# Fitting a minibinder to the loops of a GerMN domain protein

A phenylalanine sits in a loop of a GerMN domain-containing protein from Vallitalea, flanked by two aspartates. Nearby lie a second aromatic loop and a pair of glycines leading into a helix. Together they form the site for an 89-residue minibinder.

Target sequence: MYSVNKSLLVTCIAIGLITNSIMVKQSIFFYDFDQCEEGKIVNKEIEFKNNKNLEENIQYTLQSLFDNDDELNSFIPFGVKITNILYINGSLEIQISRNILNYGGTATEDALVNQILATVFDFEEINEFTLFIEDNDDLLVEGTSINKYTRNDWEERMKTIEEN

Starting binder: MEYGFVFIGKYVFVLKKLDDGRYRLVVFNADAADEKLKEMFEKYGEIKDNKATLEFKNEEEAEKFVDAINEYFKKNPPKGRVTGPLKLP

The predicted pose of the binder on its target:
Amino acid sequence: MYSVNKSLLVTCIAIGLITNSIMVKQSIFFYDFDQCEEGKIVNKEIEFKNNKNLEENIQYTLQSLFDNDDELNSFIPFGVKITNILYINGSLEIQISRNILNYGGTATEDALVNQILATVFDFEEINEFTLFIEDNDDLLVEGTSINKYTRNDWEERMKTIEEN
Amino acid sequence: MEYGFVFIGKYVFVLKKLDDGRYRLVVFNADAADEKLKEMFEKYGEIKDNKATLEFKNEEEAEKFVDAINEYFKKNPPKGRVTGPLKLP
């Protein structure tokens, strides 16, 4: 009788540990204006079941960023969808729908670029990033192009943001 | 602390009430403003580095400006993203 209970306890502990190890926590990035009138980029942690591979985890995370609602201060137009993704050996390429272009102004473009780059480079496995827009257009509205953008480029960009 | 965050065309408005009863407004992409809109901004602040930073001494002054901005965009409907009229927080 008592030995059966001990066996069940060990099984329950093992199942609990396996279940806990299959969850992923990742950050998506938005803006906060409470303490900084010009806005401060901040993270929101999301939690989801680990997908089949890293590429699917990246896709889920970036799609979560693009599936924003009005409760999160986002400069990214509503309804953006990832239409293609490729992750190979530290290099990420994504293609997104053209409605990413439904904005105007350089301040808006700089802000939404920061949200995308911060979210991408929060994955330690990503060292280089390229953004395509559906129909092979790779220029954003105000002329930004993200092509083979490196982690070091992002780190330098973040220094400039923090100094200002 | 509460603030408004709204898109009106290419402009992004962040309007916040300060602890001392003043109001502060930041308008992103302000260099794109026409002469009329720039005059409205410059009455209460300055345009620098593609941003207008405005300050209002009390709620009455802020409300008058909010009304003027919303009237301007009724007469000059913006193209692009609009998430609402500007409102006091």

Every structure and outcome here is computed, and none has been measured.

At the start, binder strand residues Y3, F5, V14 and F28 gather around that phenylalanine, target F33. Binder F5, F7 and V12 meet target F75, while binder N29 reaches the start of the helix, target T106 to T108. All changes are to the binder, and each variant is built on, and compared with, the best design so far.

## What does F5R/F28L do?

It scores far below the starting design. Binder F5 and F28 both rested against target F33, and the variant has no reliable bound position. Putting a charge into this hydrophobic cluster while removing two rings probably disrupts it.

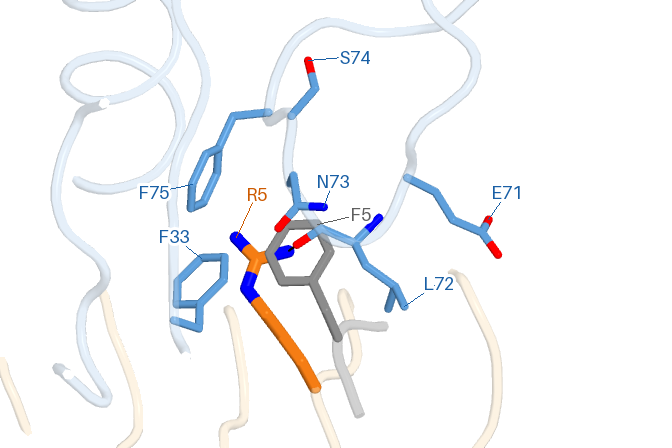
F5R, with the old side chain in gray, the new one in orange and target residues, including F33 and F75, in blue. Here and below, any dashes link polar atoms that lie close in one sampled model; the text follows the consensus of the predictions, so the two can differ.

## How does N29D/A32L fare?

Predicted binding is much stronger, and both changes carry forward. Binder N29 hydrogen-bonded to the backbone of target T106 and A107 and to the T108 side chain. D29 keeps these bonds and adds the backbones of G105 and T108. Binder L32 also reaches target G104, where alanine had no steady contact.

The first turn of a helix exposes backbone NH groups, which suit a negatively charged aspartate. That capping may explain the gain, though the leucine could share the credit.

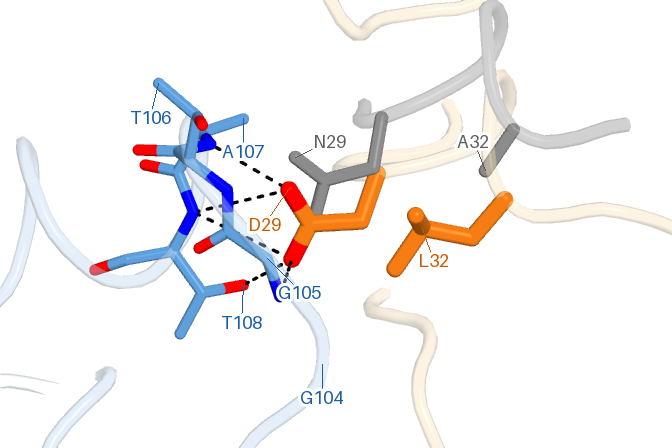
N29D/A32L beside target G104 to T108.

## What happens with D29E/R81P?

The variant scores far below the best design so far. Glutamate keeps the charge but is one carbon longer, and it misses the bond to target G105. Proline gives up binder R81's backbone bond to target I76 and its contact with F78, touching N102 instead. Either loss could matter.

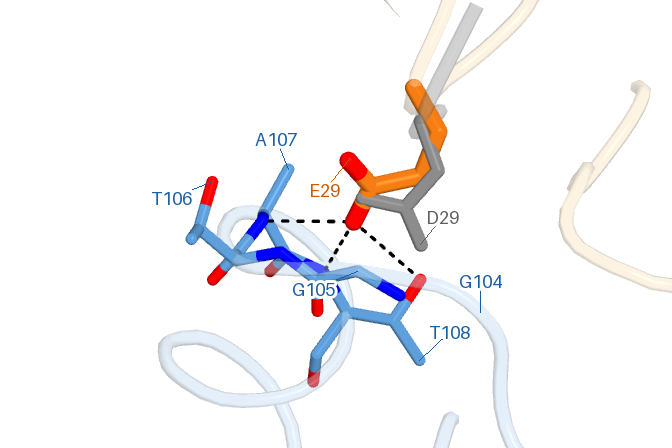
D29E beside target G104 to T108.

## Where does F28I/T83M land?

Predicted binding is much weaker. Binder F28 spanned target F33, F75 and A107, whereas the shorter isoleucine reaches only the last two. Binder M83 merely grazes target F78, which threonine lay against, so packing seems to loosen in two places.

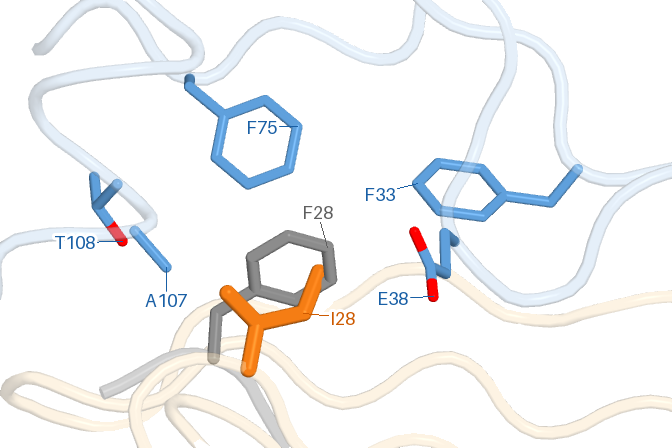
F28I among target F33, F75 and A107.

## What comes of F5Q/R24H?

This pair scores far below the best design so far. Binder Q5 bonds to the backbone of target S74 but loses the ring's contacts with F33 and F75. Binder H24 hydrogen-bonds to target E37 in place of a salt bridge. The new bonds apparently cannot repay the lost packing and charge pairing.

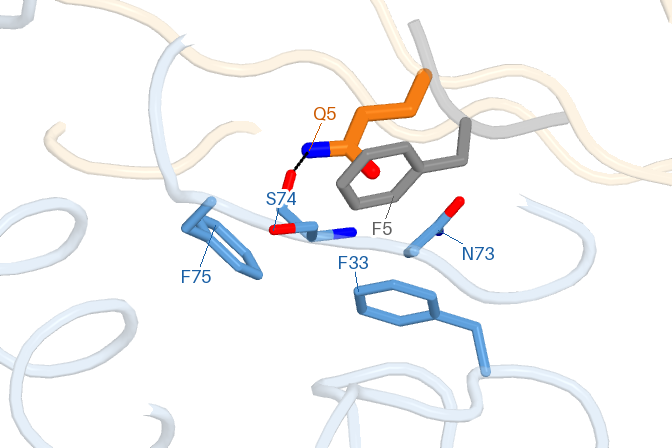
F5Q with target F33 and N73 to F75.

## How about F28Q/D29F?

Predicted binding is far weaker, and the binder cannot be placed with confidence. A polar amide replaces the ring that touched target F33 and F75, while a ring replaces the aspartate that capped the helix. Both are plausible mismatches.

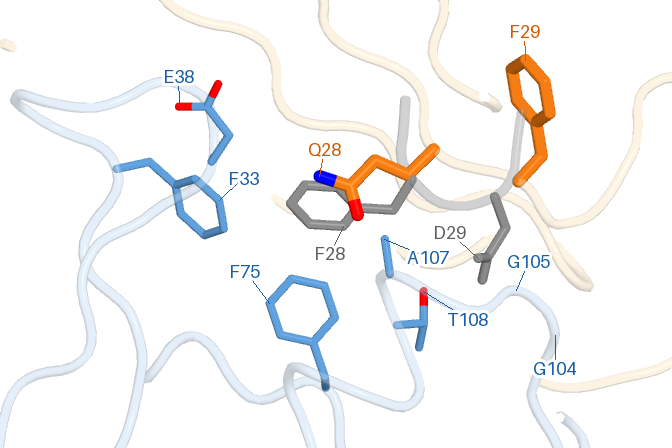
F28Q/D29F near target F33, F75, G105 and T108.

## What does V14W/R81Y do?

It scores far below the best design so far. Binder W14 still touches target F33, and Y81 trades a backbone bond to target I76 for one to F78 while adding contacts with P77 and N102. However, binder Y3 loses its hold on target F33 and D34, perhaps crowded out by the bulky tryptophan.

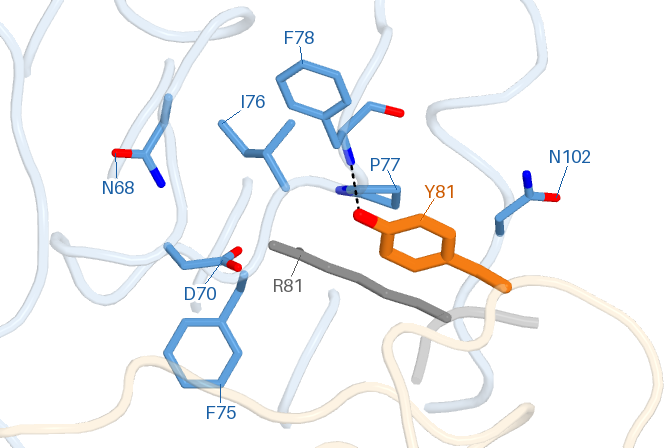
R81Y beside target I76, P77, F78 and N102.

## How does F28L/T53N compare?

Predicted binding is much weaker. Like isoleucine, leucine keeps target F75 and A107 but misses F33. Binder D29 also loses two backbone bonds, while position 53 is marginal to the interface with either residue. The missing ring is the likelier cause, though it is not tested alone.

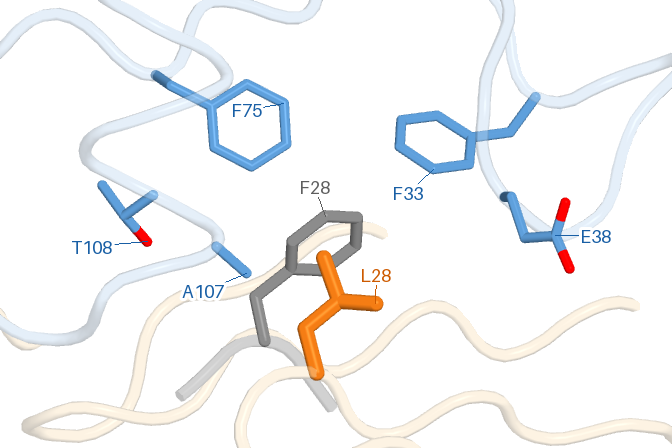
F28L among target F33, F75 and A107.

## What happens with K16W/F28V?

The variant scores below the best design so far. Valine also falls short of target F33. Binder W16 loses lysine's backbone bond to target D34 but keeps the one to F33, and it lies against F33 and E37. That extra cover may explain why the drop is smaller than in the earlier variants lacking F28.

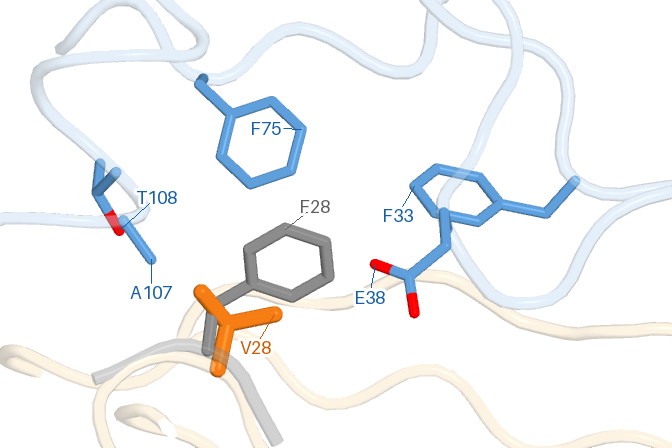
F28V among target F33, F75 and A107.

## Where does L32Q/N50F land?

Predicted binding is about the same, and neither change is kept. Binder Q32 touches target G104 as leucine did, and F50 adds target A107 to the existing T106 contact. Unless the effects cancel, both positions seem to allow some variety.

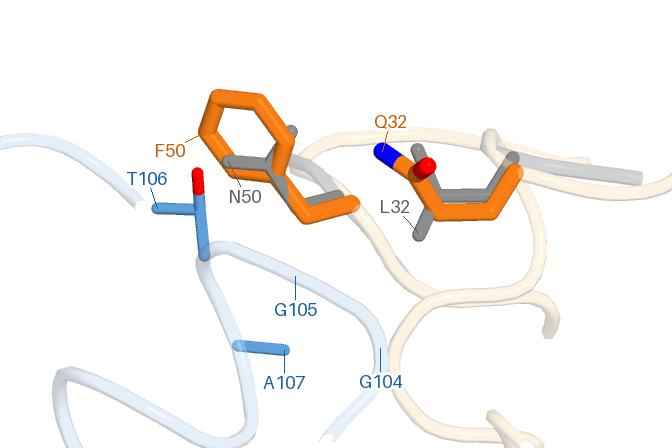
L32Q/N50F beside target G104 to A107.

## What comes of Y3F/F7Y?

This exchange scores far below the best design so far. Without its hydroxyl, binder residue 3 keeps its packing but loses hydrogen bonds to target N73 and the F33 backbone. Binder Y7 gains a bond to the target F75 backbone. The Y3 hydroxyl looks valuable, although a cost from the larger residue at 7 cannot be excluded.

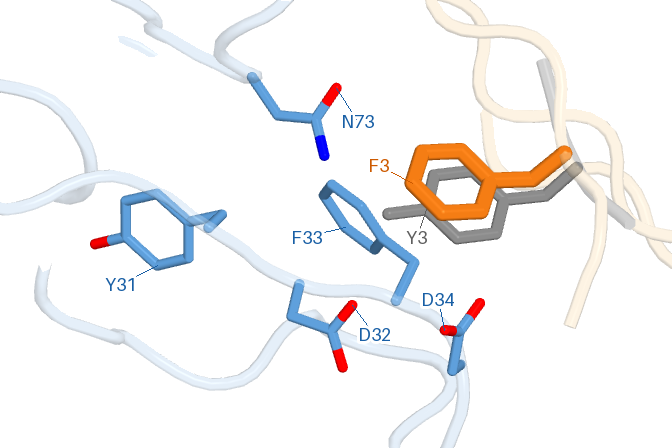
Y3F near target D32, F33, D34 and N73.

## How does F28D/R81M fare?

Predicted binding is far weaker, with no dependable model of the complex. Aspartate would bring a charge to the hydrophobic patch that binder F28 covered. Methionine, for its part, cannot supply arginine's side-chain hydrogen bond to the target I76 backbone.

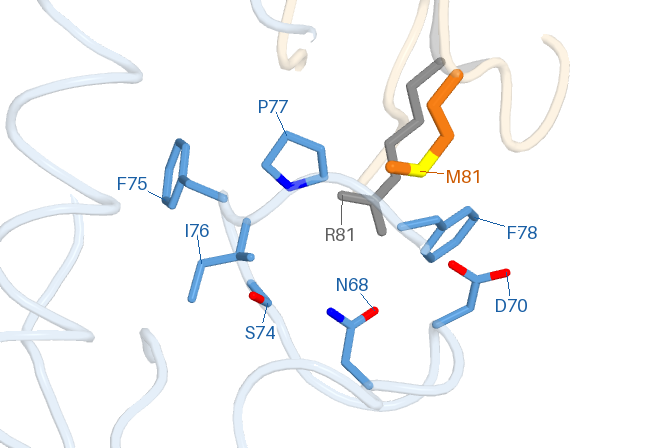
R81M laid onto the earlier design's pose, near target I76 and F78.

## What does M1S/E39K do?

It scores above the best design so far and takes its place. Binder residue 1 only brushes target D34 before and after, residue 39 has no steady target contact, and binder T83 slips off target F78. These contacts do not explain the gain. A more positive binder might suit this acidic site, but that is conjecture.

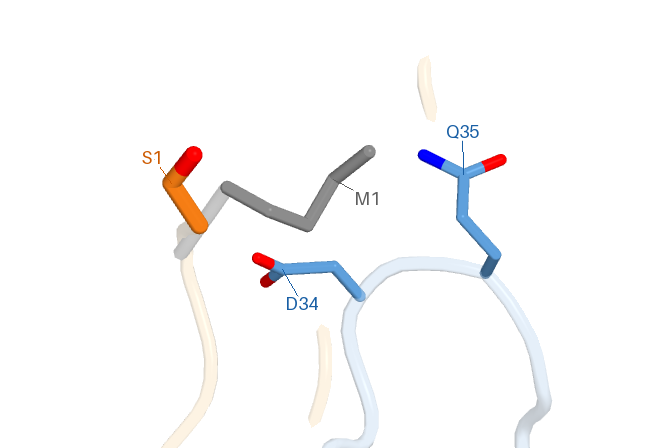
M1S near target D34 and Q35.

## How about L32N/N50K?

Predicted binding is much weaker. Binder N32 exchanges packing against target G104 for a backbone hydrogen bond, and K50 keeps target T106 but loses A107. Since glutamine and phenylalanine were tolerated here together, the trouble may be the lost packing or a positive charge near the helix's exposed NH groups.

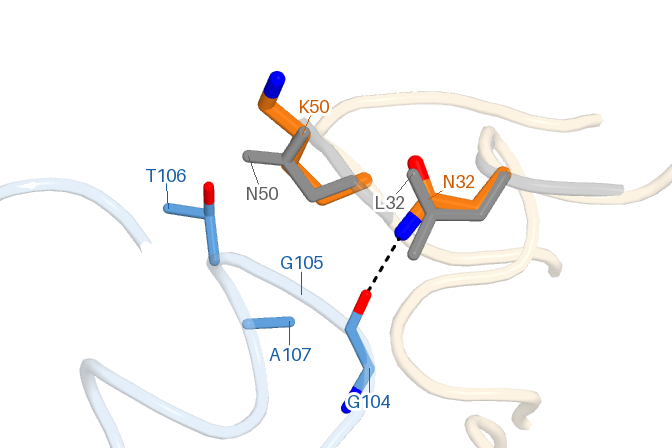
L32N/N50K beside target G104 to A107.

## How does F7H/K10N compare?

Predicted binding is stronger, and both changes are kept. Binder H7 preserves the ring contact with target F75 and adds a bond to the S74 backbone. Binder N10 touches target G104 as lysine did, and binder Y3 gains a bond to target D32. A compact polar ring may suit position 7, but its effect is not separated from that of N10.

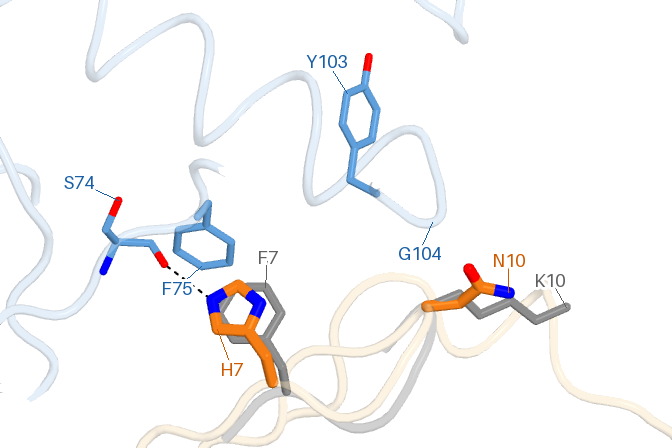
F7H/K10N with target S74, F75, Y103 and G104.

## What happens with D29L/T53H?

The variant scores below the best design so far. Leucine loses all of aspartate's hydrogen bonds to target G105 through T108, and binder L32 and N50 lose contacts nearby. A new bond from binder H53 to target E38 may soften the loss of the cap.

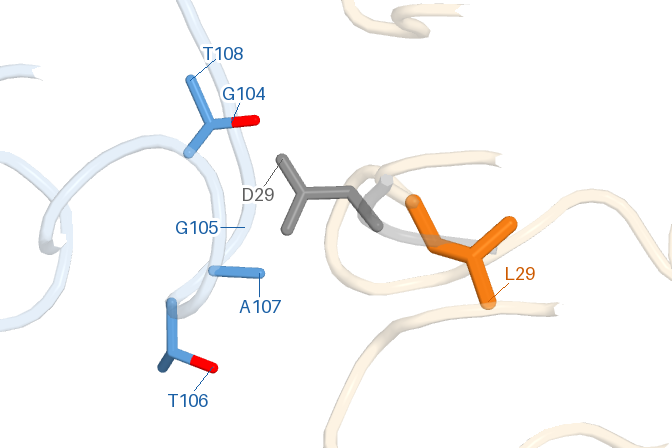
D29L beside target G104 to T108.

## What does this target want from a binder?

The best design overall carries M1S/F7H/K10N/N29D/A32L/E39K. It scores far above the start, and its interface is predicted with confidence.

Final binder: SEYGFVHIGNYVFVLKKLDDGRYRLVVFDADLADEKLKKMFEKYGEIKDNKATLEFKNEEEAEKFVDAINEYFKKNPPKGRVTGPLKLP

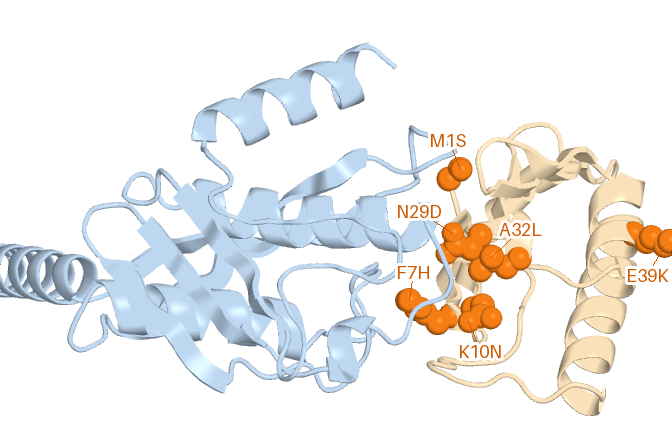
The final complex, with the target in pale blue, the binder in pale orange and the changed side chains as orange spheres.

Because the changes came in pairs, lessons about single positions are inferences. The predictions favor an aromatic core, with binder F5 and F28 each bridging target F33 and F75, and small valines at 12 and 14 alongside. They also favor aspartate at binder position 29 to cap the target helix, with a residue at 32 that can lie against target G104.

Around that core, the favored side chains make polar contacts. Binder Y3 and H7 combine ring packing with hydrogen bonds, K16 and R81 bond to the target's loop backbone, and R24 and K51 pair with target E37 and E38.

The predictions argue against smaller or polar replacements for binder F5 and F28, and against longer or hydrophobic residues at 29. They also suggest avoiding tryptophan at 14, lysine at 50 and loss of the Y3 hydroxyl.